# Designing an antibody Fv against a Fremauxvirus nuclease

The target, a Fremauxvirus nuclease (possibly a single domain of it): MIENKWVTKVLKPRLKHMFPGCIIMKNDPNDNQGIPDITVVWGGTVAMLEAKKKATAKRQPNQEWYIDHCKHDLSIFAEVVYPENLDEVMDDLYDYFYH

The starting Fv, its heavy and light chains each numbered sequentially: VH: QVQLQESGPGLVAPSQSLSITCTVSGFSLTDYTINWVRQPPGKGLEWLGMIYDSGVTEYNSALKSRLSISKDNSKSQVFLKMNSLHTDDTARYYCARNEGELMAYWGQGTTVTVSS VL: DIVLTQSPASLSASVGETVTITCRASGNRIVPLAWYQQKQGKSPQLLVYYASKLADGVPSRFSGSGSGTQYSLKINSLQPDDFGSYYCQHFHYYRTFGGGTKLEIK

Structure prediction before any mutation:
């Protein structure tokens, strides 16, 4: 399967509901190894999300670097998201996009 | 086909504990979240809590101190336990399986009466 | 905690009429919201999710919408099978149902 059912049935619909008219782009890991899976464009800015099936899913070597680089060097929201932290991440993303 | 069946004690005395079992078929509990919802006679729906496929639980904050949800994946059973029962805990109790984040499949419910 | 205020609590209407049921979420944020239908003596059934998406098999005379913290369920051209209770429900951290709207035949 190319895309996780959780992303398709939960994450993307939630993003589209919470941020009406957002553009959701799937990032190509072959071009940028370790790049977060998803770029969300809304409100004049962007956020980067790495979708995991479970909280315990292994992280790729470069993922922590990309997330840290987004946050500290680029001032871009970047987080790992999975079913159990979805609401926390959506709250934080809401604050980022709407404020 | 996806099925959920609740079974419980029917009648329970106040101050005692309630135990209800949700037996599922047509899917694995390792893949889906199960919710518990109750409905007092003639009243609305009240969400009690849920258990993720991972085993992580969430509870209605007003009832959290009295609730415990657990499961046995190998037996396809989810358990609801509620302590310190009151007469206003009289309700029909449902289990429901998520599709995505939504309660798309419901059991028929089981009625529990809390009375002396 | 998010509180859902549903109105009206009860509503009488005739077959063929159009009705609207509302649900207001506390706070100032858009919430993930669904609508459920419960016919007399039956389990609830999912009708609408993410405010406006119809569940499989739900007739197109049902529609959901939302603006800010205000959400609506509209039923066009009521059929006899549509009478029963309707509940909104959010699913943010936990789940809370609205108080319900009982839709009765006039």

Every structure and binding outcome here comes from computation, not measurement.

## 1. Heavy I34V

Would you expect heavy I34V to destabilise the complex?

Prediction: No, stability likely stays about the same. Neither isoleucine nor the smaller valine makes a steady target contact from this CDR-H1 position. The parent sequence, the best design so far, is unchanged.

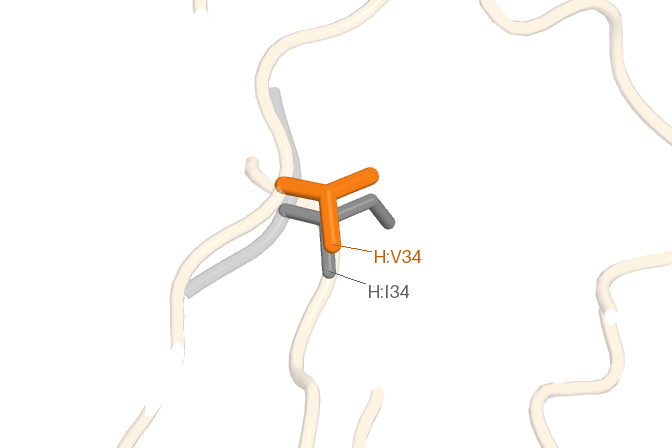
Heavy I34V, with the old side chain gray and the new one orange; target residues, blue in these close-ups, are too distant to appear. Dashes in these pictures mark polar contacts in a single prediction; some don't hold up in repeat predictions, and the text doesn't count them.

## 2. Light H92K

Is the light H92K variant predicted to be the better binder?

Prediction: No, it is predicted to be far worse. His92 in CDR-L3 hydrogen-bonds to target Asp91, whereas the lysine variant cannot be placed reliably on the target. A positive charge might seem suited to aspartate, but this spot may need histidine's compact ring. His92 stays.

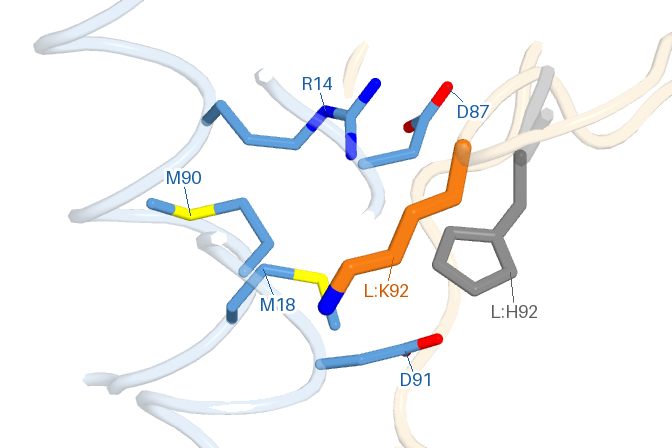
Light H92K overlaid on the parent complex, near target Arg14, Asp87 and Asp91.

## 3. Light K53A

How does binding shift, if at all, with light K53A?

Prediction: It shifts upward. Neither residue at this CDR-L2 position steadily touches the target, and elsewhere light Tyr93 stops packing against target Asp91, so the contacts do not explain the gain. This variant becomes the parent sequence.

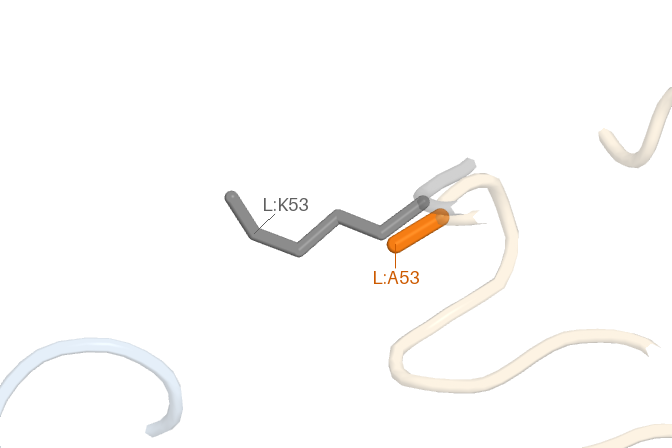
Light K53A, with no target residue close enough to show.

## 4. Light F91Y

Is light F91Y likely to destabilise the complex?

Prediction: Yes, the complex is likely destabilised. Both residues hydrogen-bond to target Arg14 through their CDR-L3 backbone, so the contacts reveal no cause. The added hydroxyl may fit poorly where the phenyl ring sits. Phe91 stays.

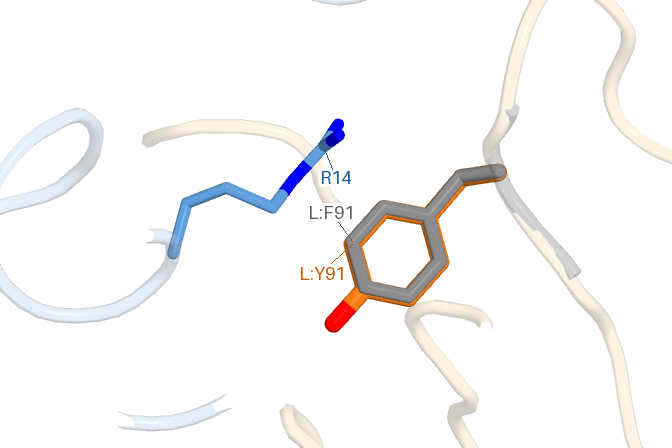
Light F91Y beside target Arg14.

## 5. Light Y93S

Is the light Y93S variant predicted to bind better?

Prediction: No, it is predicted to be comparable. Serine keeps the CDR-L3 backbone hydrogen bond to target Asp87 but gives up tyrosine's packing on Asp87 and Glu88 and its bond to Asp91.

Neighbours may compensate: light His92 gains a hydrogen bond to target Arg14 and packing on Asp91, while light Ile30's backbone bonds to target Tyr94. The parent keeps Tyr93.

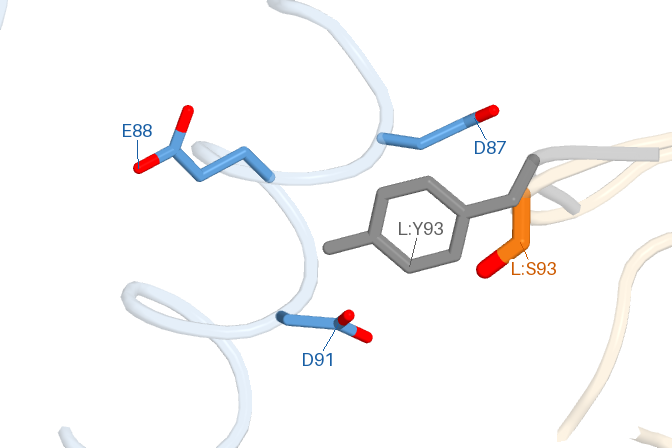
Light Y93S near target Asp87, Glu88 and Asp91.

## 6. Heavy Y52S

What happens to binding with heavy Y52S?

Prediction: It hardly shifts. Tyr52 in CDR-H2 rests against target loop residues Pro83 and Glu84, while serine makes no steady contact. Heavy Ser54 and Val56 also let go of Glu84, but the negatively charged heavy Asp53 no longer lies near it. Relief of that repulsion may offset the losses. The substitution is not kept.

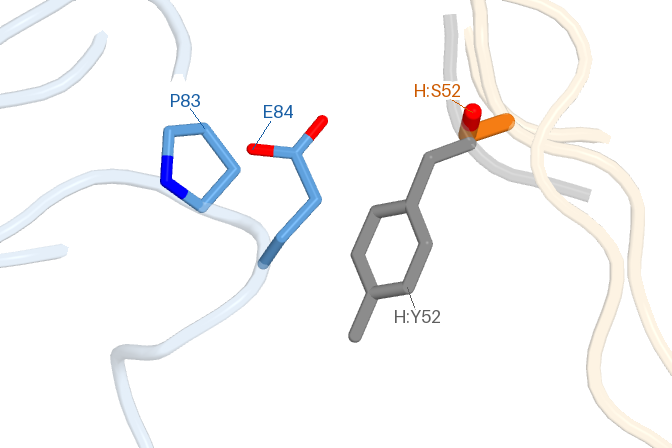
Heavy Y52S near target Pro83 and Glu84.

## 7. Heavy V56T

Would you expect heavy V56T to destabilise the complex?

Prediction: No, the complex is likely stabilised. Both residues pack against target Glu84 from CDR-H2, and no new contact appears. Threonine keeps valine's branched shape but swaps a methyl for a hydroxyl, plausibly a better neighbour for a carboxylate. Thr56 joins light Ala53 in the parent sequence.

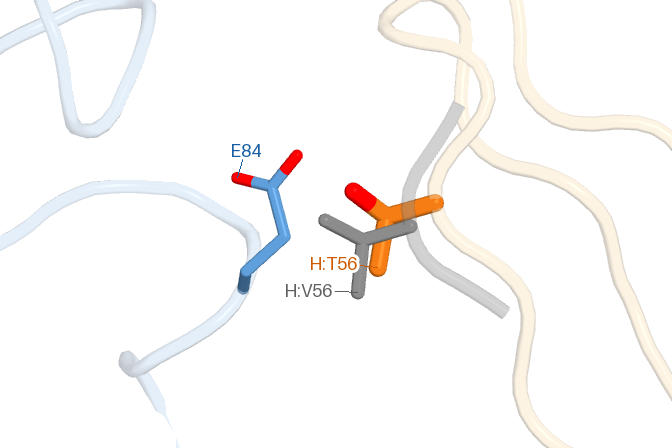
Heavy V56T beside target Glu84.

## 8. Heavy Y52K

Is the heavy Y52K variant predicted to be the better binder?

Prediction: No, it is predicted to be worse. Lysine loses tyrosine's packing on target Pro83 and Glu84 without forming a steady contact, and heavy Thr56 also leaves Glu84. New hydrogen bonds from light Ile30's backbone to target Tyr94 and from light His92 to target Asp87 apparently fall short of compensating. The parent is unchanged.

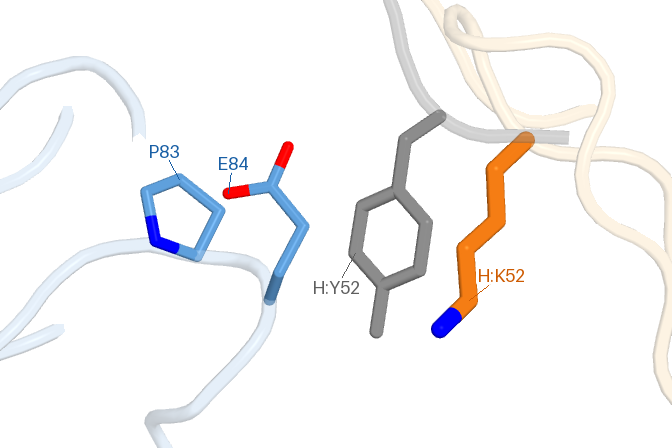
Heavy Y52K near target Pro83 and Glu84.

## 9. Heavy Y52R

How does binding shift, if at all, with heavy Y52R?

Prediction: It shifts upward. Arginine gives up target Pro83 but still packs against Glu84. Heavy Thr56 gains a hydrogen bond to Glu84, and heavy Glu101 no longer sits near the like-charged target Asp87.

Charge alone is an unlikely explanation, since lysine fares worse and Arg52 forms no salt bridge. Its broad, flat tip may instead help seat the loop on Glu84. Arg52 enters the parent sequence.

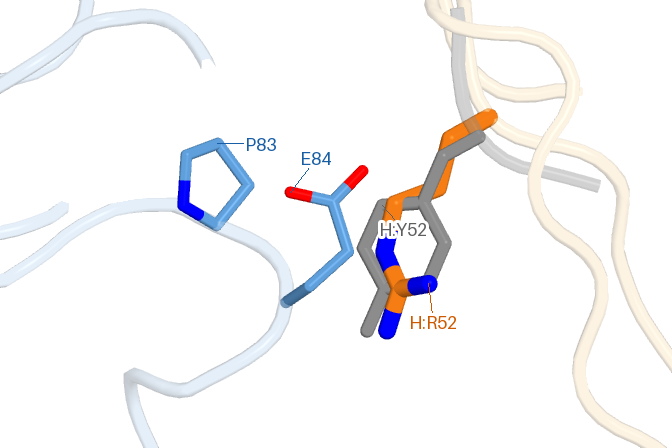
Heavy Y52R near target Pro83 and Glu84.

## 10. Light R29L

Is light R29L likely to destabilise the complex?

Prediction: Yes, the complex is likely much less stable. Arg29 in CDR-L1 forms salt bridges with Asp91 and Asp95 and packs against Tyr94, all on one target helix. Uncharged leucine keeps none of these contacts.

The binder shifts: light Pro32 and Tyr50 leave target Arg14, and light Val31 trades its backbone bond to target His17 for packing on Arg14. Arg29 stays.

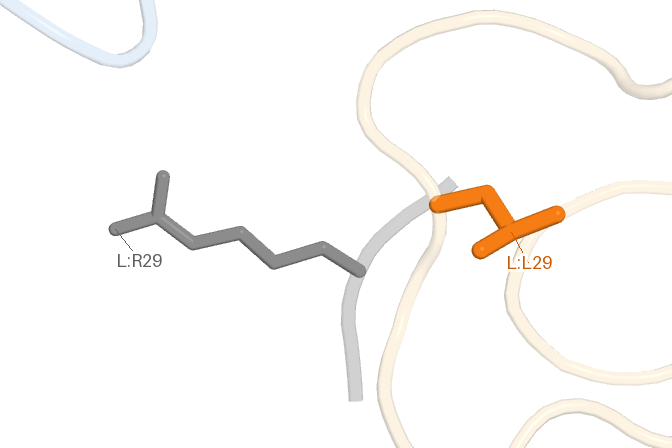
Light R29L with the binders superimposed and no target residue close enough to show.

## 11. Heavy S54A

Is the heavy S54A variant predicted to bind better?

Prediction: No, it is predicted to be comparable. Ser54 in CDR-H2 hydrogen-bonds to target Glu84, which alanine only grazes. The bond seems dispensable, perhaps because heavy Arg52 and Thr56 also engage Glu84. The parent keeps serine.

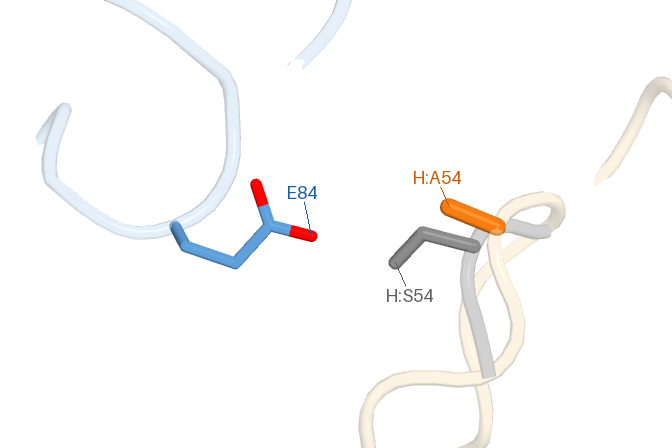
Heavy S54A beside target Glu84.

## 12. Light I30R

What happens to binding with light I30R?

Prediction: It shifts sharply downward. Ile30 in CDR-L1 nestles against target His17 and Met18, a patch that probably suits a compact hydrophobic group better than a long, charged one. Arginine finds no steady contact and the binder moves, breaking light His92's packing on target Asp87 and light Tyr93's bond to the backbone of target Glu88. Ile30 stays.

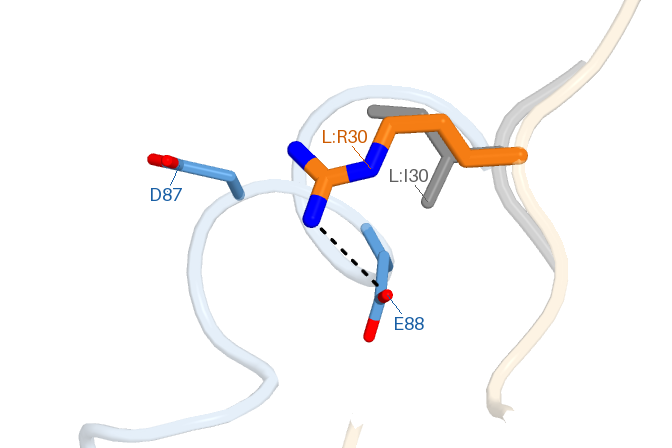
Light I30R with the binders superimposed, near target Asp87 and Glu88.

## 13. Light Y50T

Would you expect light Y50T to destabilise the complex?

Prediction: Yes, the complex is likely destabilised. Tyr50 in CDR-L2 lies across target helix residues Pro13, Arg14 and His17. Threonine offers only a backbone hydrogen bond to His17, and although light Tyr93 gains packing on target Glu88, this apparently cannot replace the ring's broad coverage. Tyr50 stays.

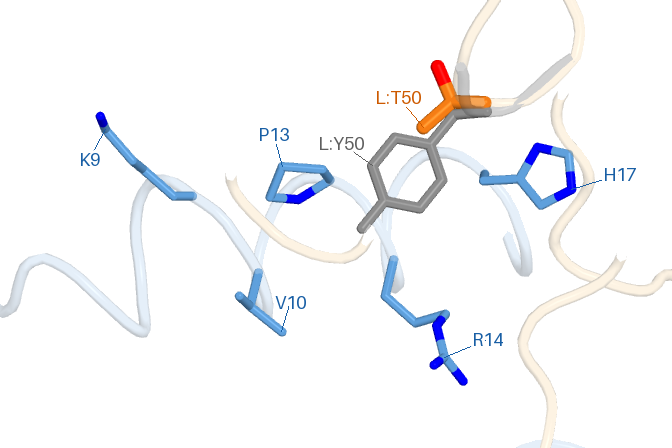
Light Y50T near target Pro13, Arg14 and His17.

## 14. Light F91R

Is the light F91R variant predicted to be the better binder?

Prediction: No, it is predicted to be far worse. The backbone bond to target Arg14 disappears and the binder shifts. Heavy Glu99 loses its salt bridge with target Lys9. Heavy Thr56 leaves target Glu84, while heavy Arg52 bonds to that residue's backbone and the like-charged heavy Asp53 presses against it.

With tyrosine also unfavourable, position 91 seems to prefer a nonpolar ring, and arginine may additionally repel target Arg14. Phe91 stays.

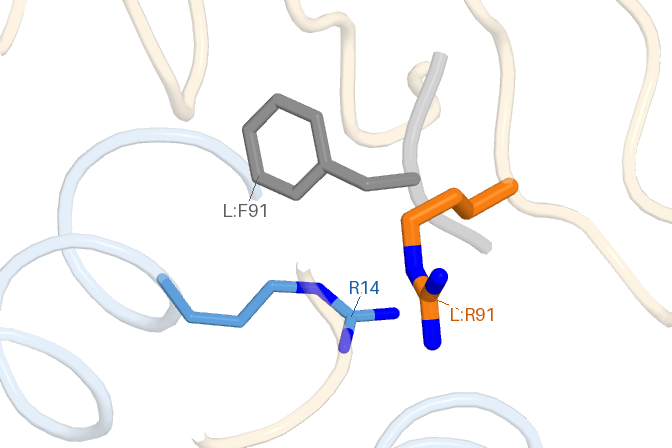
Light F91R beside target Arg14.

## 15. Heavy E101S

How does binding shift, if at all, with heavy E101S?

Prediction: It shifts sharply downward. Glu101 in CDR-H3 packs against target Val10 and forms a salt bridge with Arg14. Serine hydrogen-bonds to target Arg14 and Asp87, but lacks glutamate's charge and reach, which probably accounts for the loss.

Contacts with target Glu84 also rearrange: heavy Arg52 loses its packing and Ser54 and Thr56 their bonds, while heavy Thr33 and Asp53 move in. Glu101 stays.

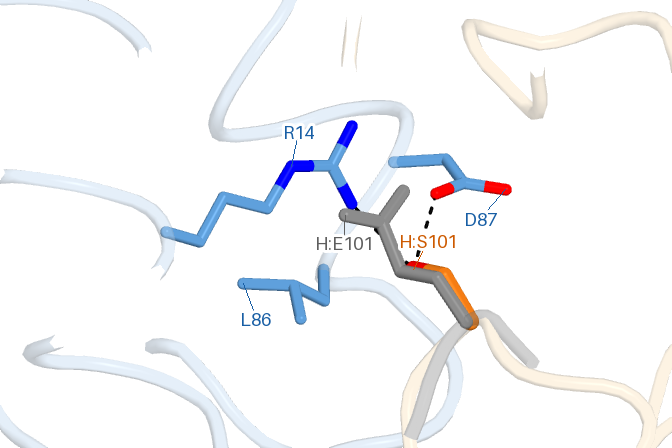
Heavy E101S with the binders superimposed, near target Arg14, Leu86 and Asp87.

## 16. Light R29A

Is light R29A likely to destabilise the complex?

Prediction: Yes, the complex is likely much less stable. Alanine loses the salt bridges to target Asp91 and Asp95 and the packing on Tyr94, and the binder docks differently. Since both small alanine and bulkier leucine fare poorly, arginine's long-reaching positive charge probably anchors this loop. Arg29 stays.

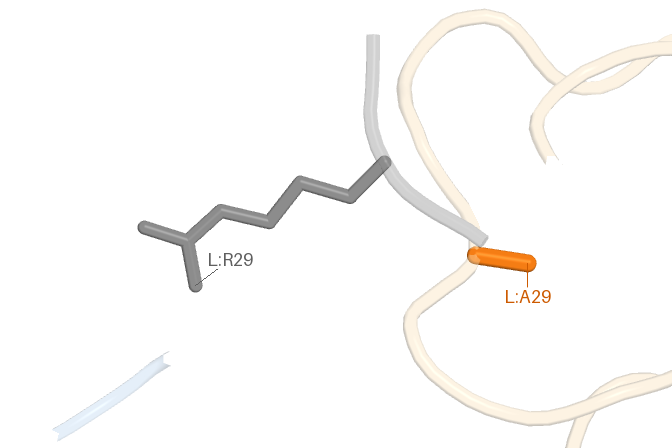
Light R29A with the binders superimposed and no target residue close enough to show.

## 17. Heavy E101G

Is the heavy E101G variant predicted to bind better?

Prediction: No, it is predicted to be far worse. Glycine loses target Val10 and Arg14 and merely brushes Pro83. Heavy Thr33 and Asp53 replace Ser54 and Thr56 at target Glu84, and light Tyr49 bonds to the backbone of target Lys9. As with serine, new contacts seem unable to replace the salt bridge and packing. Glu101 stays.

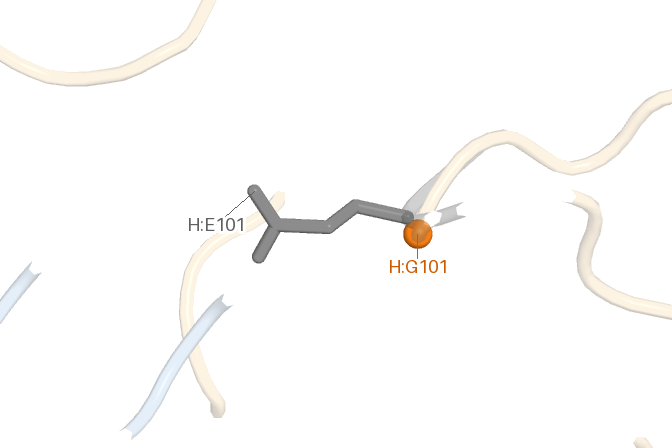
Heavy E101G with the binders superimposed and no target residue close enough to show.

## The best design overall

The final sequence carries light K53A, heavy V56T and heavy Y52R: VH: QVQLQESGPGLVAPSQSLSITCTVSGFSLTDYTINWVRQPPGKGLEWLGMIRDSGTTEYNSALKSRLSISKDNSKSQVFLKMNSLHTDDTARYYCARNEGELMAYWGQGTTVTVSS VL: DIVLTQSPASLSASVGETVTITCRASGNRIVPLAWYQQKQGKSPQLLVYYASALADGVPSRFSGSGSGTQYSLKINSLQPDDFGSYYCQHFHYYRTFGGGTKLEIK

It is predicted to bind far better than the starting design, and its interface is modelled with confidence.

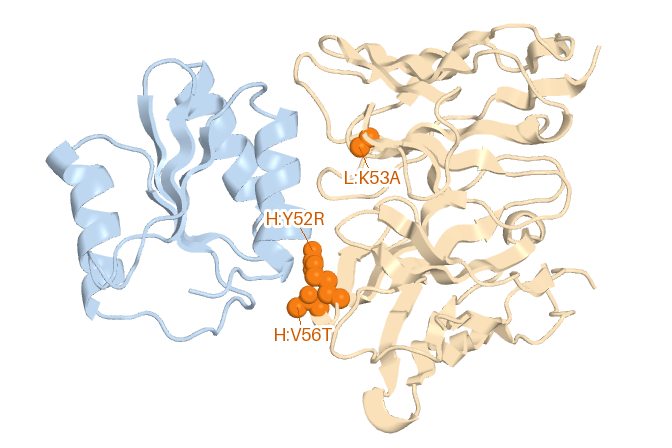
The final complex, with the target pale blue, the binder pale orange and the substituted side chains as orange spheres.

## What this target wants

The predictions favour complementary charges on the target's helices: arginine at light 29 for target Asp91 and Asp95, and glutamate at heavy 101 for target Arg14. Heavy Glu99 also pairs with target Lys9, though it is never substituted.

They also favour close-fitting shapes: light Ile30 against target His17 and Met18, light Tyr50 across target Pro13, Arg14 and His17, nonpolar light Phe91 beside target Arg14, and light His92 bonding to target Asp91.

Around target Glu84, arginine at heavy 52 and threonine at heavy 56 improve predicted binding, as does alanine at light 53, which makes no steady contact. Heavy 34, heavy 54 and light 93 tolerate the smaller residues tried.

The predictions argue against removing the charges at light 29 and heavy 101, shrinking light Tyr50, or adding a hydroxyl to light Phe91. Positive charge is no general remedy, even near acidic target residues: avoid lysine at heavy 52 and light 92, and arginine at light 30 and 91.